On the target, a chalcone isomerase domain-containing protein from Pseudomonadota, the binder covers a loop of phenylalanines and the neighboring strands, loops and helices, where lysines, arginines and acidic residues sit. The binder is a 65-residue miniprotein. All structures and binding outcomes here are computed, not measured.

Target sequence: MRTLTALLCCLFTLLAHATTEVAGIRFQDSATIGEHTLALNGAGLRTKFFFKIYAVGLYLPSRATTAAAALEDTGAKRIDLTLLRDLSARKFVDALDAGLEKNLSATEMAALKPRITQFTQTLLALGEAHEGTRIQIDYTPTRGTQLVVAGQDAGAPIAGAEFFDALLRVWIGAHPAQDDLKARLLGR

Starting binder: TREDAREFHEEFKRDHNGRASSNTLYDEVDDWADEKGFDEEEDSDLFDFLYELFKNDPGMTIISN

Predicted starting complex, target first:
């Protein structure tokens, strides 16, 4: 009985070795959103100037090594960030807005503006987020996009796959926040 | 320019009496870059130079967050 329990603990520990670590942040190789099972597609480090800002992982239903494959996937998706320093919501929103502006056409921006405003107002209401805070942006076909902060839903869900895919293009679009981070998120 | 980075380093050191947190340095570098119109990607050599100014200054201590 004790030997079987010890073997099960060792097997569970070996299964936990299938994780990716970025700047001390561990990303499990799978995640669930409701009934949706996702796999870690990749993870990387966001830097700015000479500072580490956050670790981020991309979870998808199936492996994607191109932005097109990741965006064309119609299933559930997760962008999973952990802050590596204190960060004001204003600075995060300003960076997000800049990334959207670089990657979205004028037509896409106009169509998504109300939903972008809803999402960024939810982020601004958080004020300052502290080092170690986990921020998840979850998409499912039935709920849309849900912001989750420190394990709790923040704001109402935002409908439409095109809204989540616009957010995702900030990291993996044609004009990504950071080229080597895009490569990491796409499993490269 | 490199002169801008030297000015920032000296002003930061003076304003913080040679000792500041990493968060304080990040916030002020980010604000300074915005005010000057420096881009982290296009001006990466400038920020490398700024890093070396802080790294090589024994009179300036940066504390972890």
């Amino acid at each position: 009985m004790r030997t079987l329990t010890a073997l099960l603990c060792c097997l569970f520990t070996l299964l936990a070795h299938a994780t990716t670590e970025v700047a001390g942040i561990r990303f499990q190789d799978s995640a669930t959103i409701g009934e949706h099972t996702l796999a870690l597609n990749g993870a990387g480090l966001r830097t700015k100037f000479f500072f580490k800002i956050y670790a981020v992982g991309l979870y998808l239903p199936s492996r994607a090594t191109t932005a097109a494959a990741a965006l064309e996937d119609t299933g559930a998706k997760r962008i999973d960030l952990t802050l590596l320093r204190d960060l004001s919501a204003r600075k995060f929103v300003d960076a997000l807005d800049a990334g959207l502006e670089k990657n979205l056409s004028a037509t896409e921006m106009a169509a998504l503006k109300p939903r972008i405003t809803q999402f960024t107002q939810t982020l601004l209401a958080l004020g300052e987020a502290h080092e170690g805070t986990r921020i998840q942006i979850d998409y499912t076909p039935t709920r849309g996009t849900q912001l989750v902060v420190a394990g709790q839903d923040a704001g109402a869900p935002i409908a439409g796959a095109e809204f989540f895919d616009a957010l995702l293009r900030v990291w993996i679009g044609a004009h990504p926040a950071q080229d080597d981070l895009k490569a990491r998120l796409l499993g490269r | 320019t490199r002169e801008d980075a030297r000015e920032f380093h000296e002003e930061f050191k003076r304003d913080h009496n040679g000792r500041a947190s990493s968060n304080t340095l990040y916030d002020e570098v980010d604000d300074w870059a915005d005010e000057k119109g420096f881009d982290e990607e296009e001006d990466s050599d400038l920020f490398d130079f700024l890093y070396e100014l802080f790294k090589n200054d024994p009179g300036m201590t940066i504390i972890s967050n």

Each mutant is built on the running best, initially this starting binder, and edits always refer to binder residues.

L25Y and V29D change helix 2, where L25 touches target F51 and V29 touches target F49 and F51. Predicted binding comes out far worse than the running best's. No reliable pose emerges; a charge against the phenylalanines and extra bulk at 25 are both plausible causes.

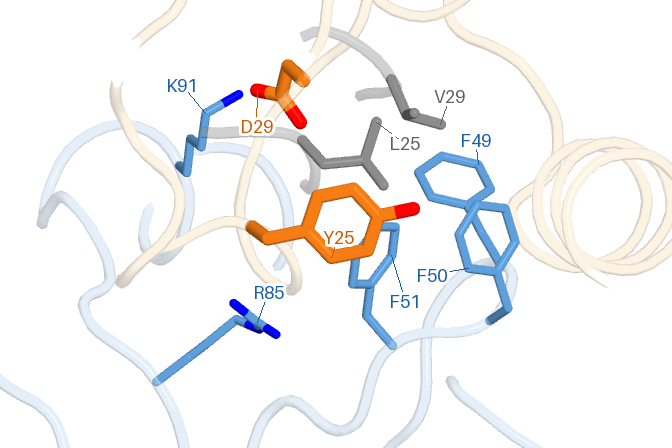
V29D and L25Y laid onto the earlier pose near target F49, F50 and F51, with old side chains gray, new ones orange and target residues blue. In every panel, a dashed line is a polar contact in that particular model; the text counts only contacts that most of the models share.

S22A and D30Y replace a serine hydrogen-bonded to target R85 and an aspartate that pairs with target K48 and K91 and touches F49. Versus the running best, this mutant is predicted to bind far worse. A22 only grazes target F51 and R85, while Y30 rests against K48, F49 and K91. New salt bridges elsewhere apparently cannot replace the lost polar contacts.

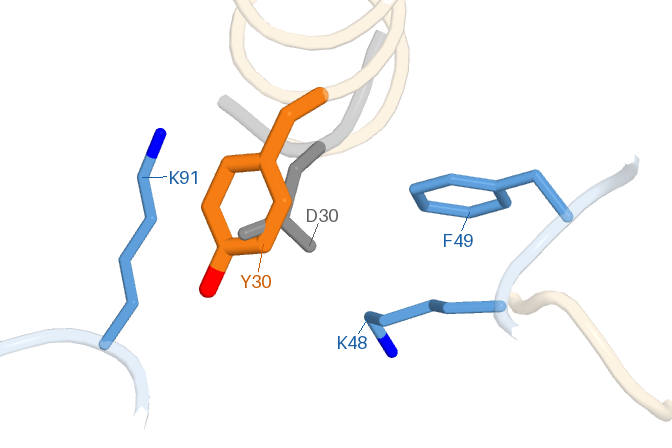
D30Y beside target K48, F49 and K91.

Y26F removes the hydroxyl from a ring lying against target F49, F51, I53 and R85, and E41D shortens a loop residue with no steady contact. The variant is a stronger predicted binder and becomes the running best. F26 keeps those partners and adds target K48 and L87, while D41 just brushes A177. The less polar ring probably suits this greasy patch, though the edits are not separated.

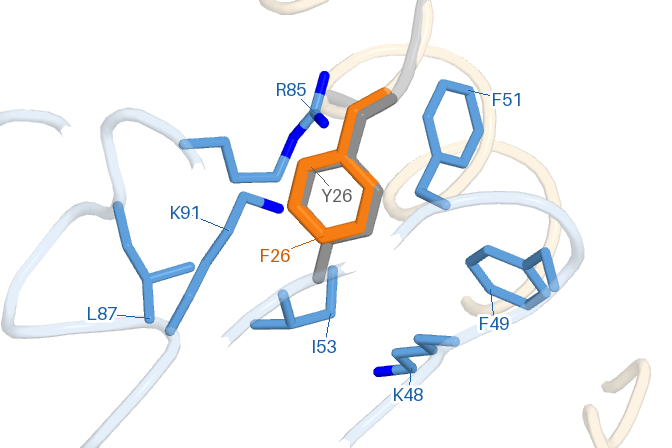
Y26F among target K48, F49, F51, I53, R85 and L87.

F26E, V29H, E40M and F47S alter residues that all touch target F49, with E40 also forming a salt bridge to R46. This mutant is expected to bind far less tightly than the running best. It has no dependable pose, likely because much of the nonpolar surface around the target's loop turns polar.

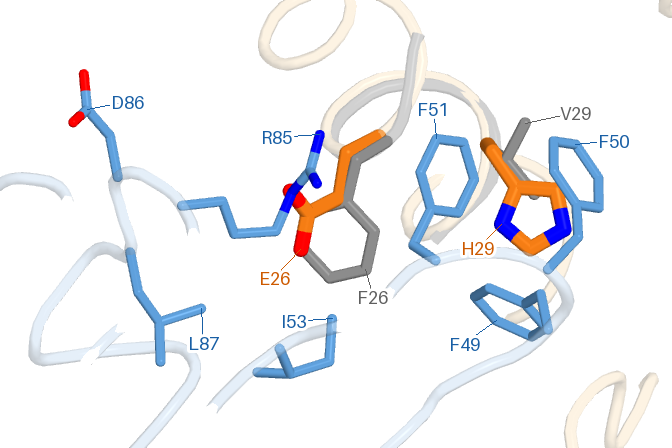
F26E and V29H on the earlier pose, near target F49, F51, I53 and L87.

L25F enlarges the leucine against target F50 and F51, and F26Q replaces the ring reaching target I53 and L87. The predicted result is far worse binding. The pose is uncertain, so crowding at 25 and lost hydrophobic contact at 26 remain guesses.

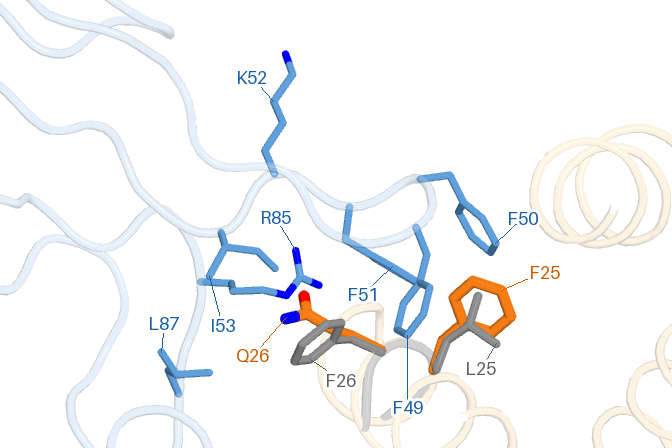
F26Q and L25F on the earlier pose, near target F50, F51, I53 and L87.

E40D shortens the partner of target R46, while F47L and L50F change helix 3 residues touching target F49 and F50, respectively. Against the running best, modelled binding is far worse. D40 loses the salt bridge, L47 still meets target F49, and the new ring at 50 hardly reaches target F50. Reach and shape seem to matter even when chemistry is conserved.

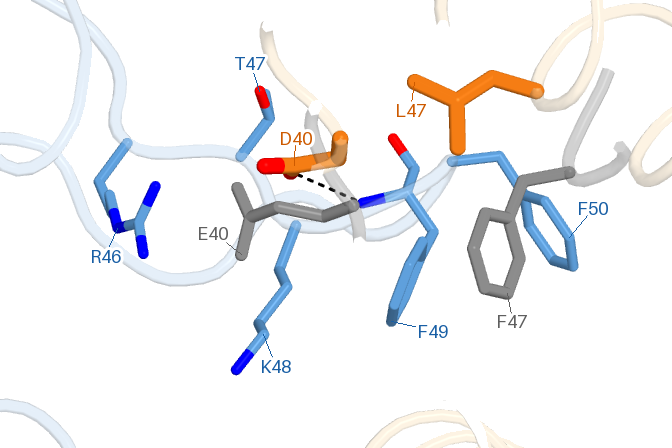
E40D and F47L beside target R46, K48, F49 and F50.

F26Y restores the hydroxyl near target I53 and L87, D41S changes a residue brushing target A177, and F47K replaces a ring on target F49. This variant is a much weaker predicted binder. Y26 keeps its partners except F49, S41 has no steady contact, and K47 still touches F49. Added polarity beside the aromatic loop may be the cost.

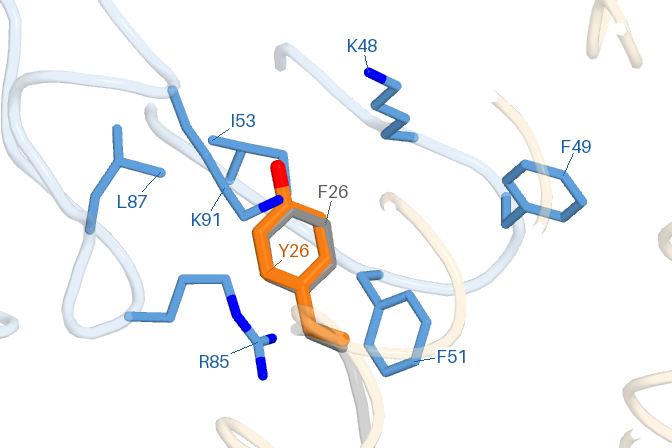
F26Y among target K48, F49, F51, I53, R85 and L87.

D27N, D34K and Y51H change an aspartate against target K91, another with no steady partner, and a tyrosine on target F50. The mutant is predicted to bind more tightly than the running best, and all three edits carry forward. N27 and H51 keep the old contacts, while K34 gains a salt bridge to target D94. That pairing is a plausible reason, though it is not tested alone.

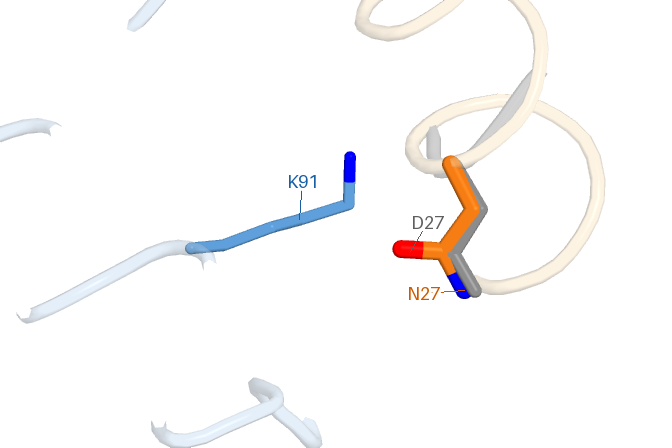
D27N beside target K91.

E40I and N65Q replace the glutamate paired with target R46 and the terminal asparagine hydrogen-bonded to target E131. Predicted binding falls far below the running best's. I40 still lies against target K48 and F49, but both polar links vanish, suggesting that packing alone is not enough here.

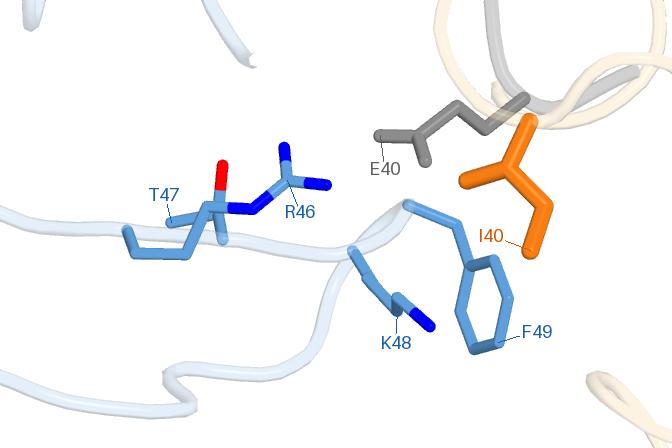
E40I beside target R46, T47, K48 and F49.

N23Y replaces an asparagine hydrogen-bonded to target R85 and D86, while F26L and F47M remove rings that touch target F49. Versus the running best, this mutant is modelled to bind far worse. The pose shifts: Y23 meets target E128, L26 loses F49, I53 and L87, and M47 stays on F49. Binder V29 also leaves the aromatic loop, so the edits probably unseat helix 2.

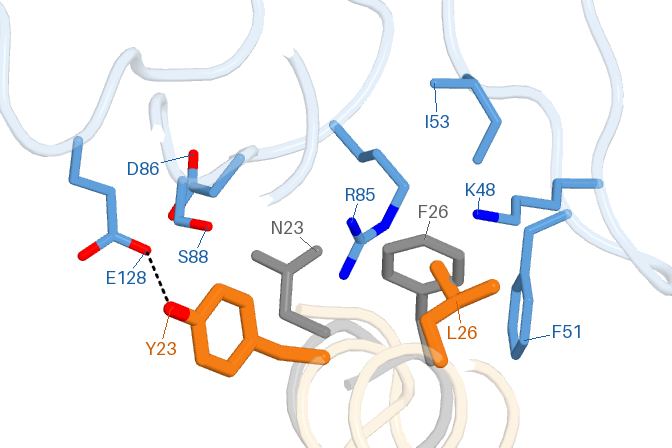
F26L and N23Y near target F51, I53, R85, D86 and E128.

D4E changes a helix 1 residue with no steady contact, alongside L25F, N27D and H51F. L25 touches target F50 and F51, N27 touches K91, and H51 touches F50. The variant is a far weaker predicted binder, with no trustworthy pose. Contacts cannot explain this, although a ring at 25 is again a suspect.

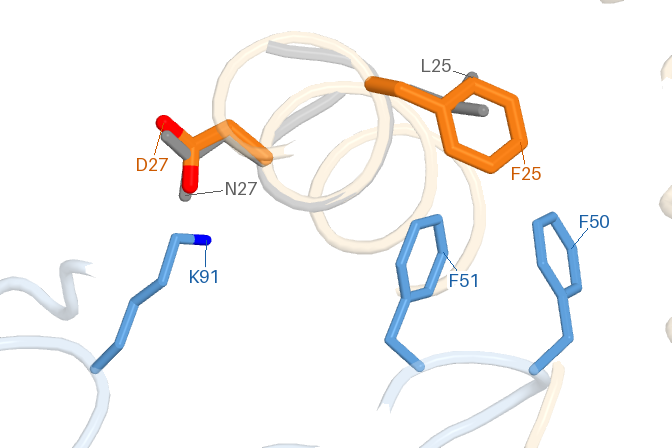
L25F and N27D on the earlier pose, near target F50, F51 and K91.

N23D alters the partner of target R85 and D86, while L25N, A33M and H51F alter residues lining the target's phenylalanine loop. This mutant is expected to bind far less tightly than the running best. It cannot be placed reliably; repulsion from target D86, polarity at 25 or crowding at 33 could each contribute.

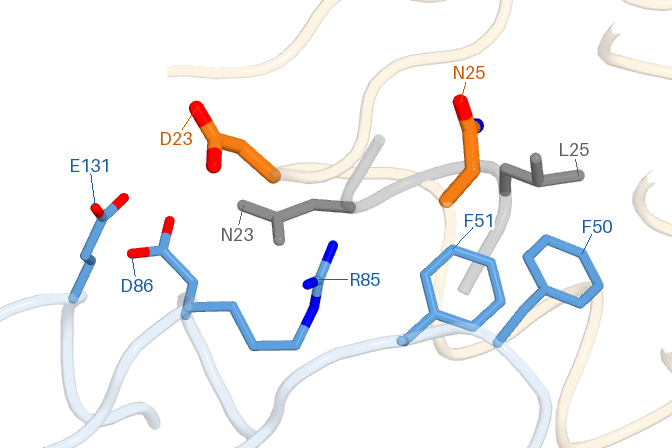
N23D and L25N on the earlier pose, near target F50, F51, R85 and D86.

L25A trims the leucine on target F50 and F51, and A33S, E40L and F47I change residues around target F49. The prediction is far worse binding. A25 keeps only F51, S33 loses steady contact, L40 keeps only target K48, and I47 stays on F49. Binder D41 takes over the bridge to target R46, but that apparently cannot offset looser packing.

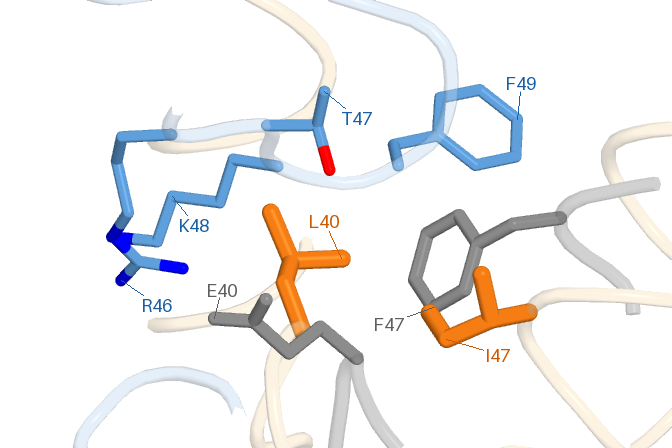
E40L and F47I beside target R46, T47, K48 and F49.

T1S, S22D, D41K and S44A come together; of the old residues, only S22 has a steady contact, its hydrogen bond to target R85. Versus the running best, the mutant is predicted to bind better, and it takes over. D22 forms a salt bridge with R85 and touches target F51, K41 hydrogen-bonds to the backbone of target P176, and S1 and A44 make no steady contact. The new polar links likely help, even as binder F26 loses target K48 and F49.

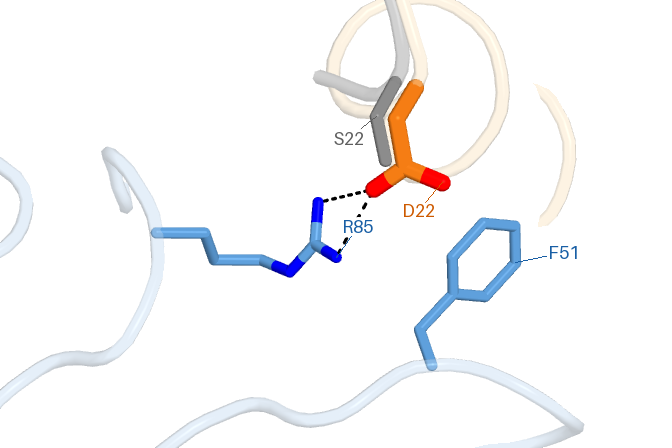
S22D beside target F51 and R85.

F26M and V29Y replace the ring on target F51, I53, R85 and L87 and the valine on target F49 and F51. Set against the running best, the variant is a much weaker predicted binder. M26 loses I53 and L87. Y29 keeps the valine's partners, but binder D30, A33 and L50 lose their hold on the loop, as though the larger ring props the interface open.

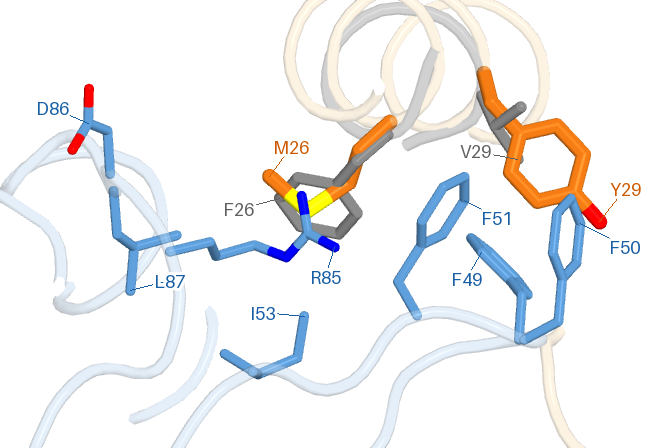
F26M and V29Y near target F49, F51, I53, R85 and L87.

N23L, L25Y and K34E change the residues that hydrogen-bond to target R85 and D86, lie on F50 and F51, and pair with D94, respectively. Modelled binding is far less tight than the running best's. L23 touches target D86, L87 and E128 without hydrogen bonds, Y25 keeps both phenylalanines, and E34 has no steady partner. The lost polar links are a likely cause.

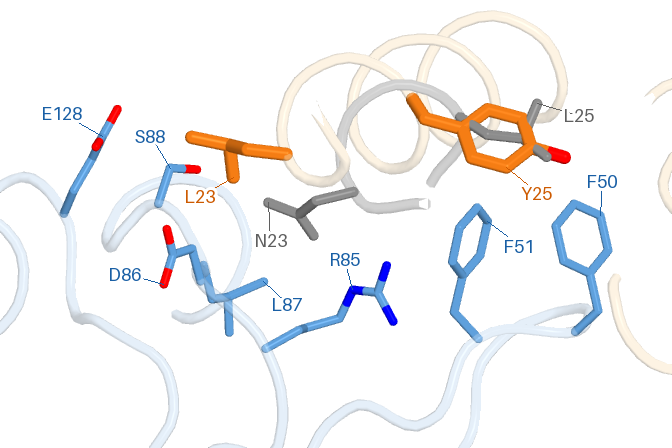
N23L and L25Y near target F50, F51, R85, D86 and E128.

The overall best carries T1S, S22D, Y26F, D27N, D34K, E41K (by way of D41), S44A and Y51H, and is predicted to bind far better than the start.

Final binder: SREDAREFHEEFKRDHNGRASDNTLFNEVDDWAKEKGFDEKEDADLFDFLHELFKNDPGMTIISN

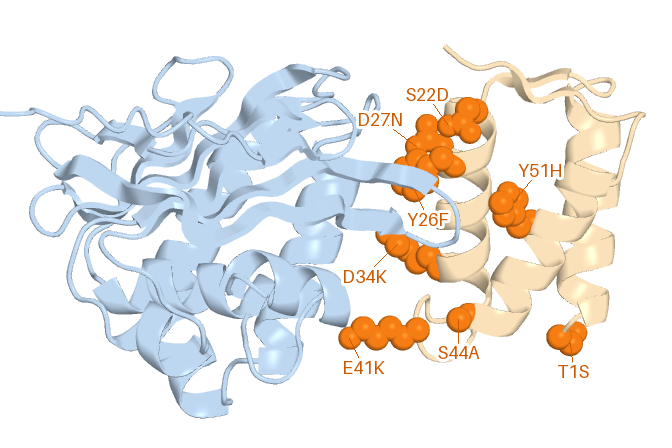
The final complex, with the target pale blue, the binder pale orange and side chains that differ from the start as orange spheres.

The predictions favor a snug, mostly nonpolar cradle for target F49, F50 and F51. Binder helix 2 supplies L25, compact V29 and A33, and a phenylalanine at 26 that reaches target I53 and L87. Helix 3 adds F47, L50 and H51.

Around that core, they favor complementary polar side chains: binder D22 and N23 at target R85 and D86, binder D30 at target K48 and K91, binder D31 at target K91, binder K34 at target D94, and binder K41 at the backbone of target P176. Binder position 40 appears to need both the length and the charge of glutamate to pair with target R46.

Because the edits come in groups, lessons about single positions are inferences. Still, the predictions argue against larger rings at binder 25 and 29, polar or nonaromatic replacements at 26 and 47, and giving up the salt bridges and hydrogen bonds at the rim for extra hydrophobic surface.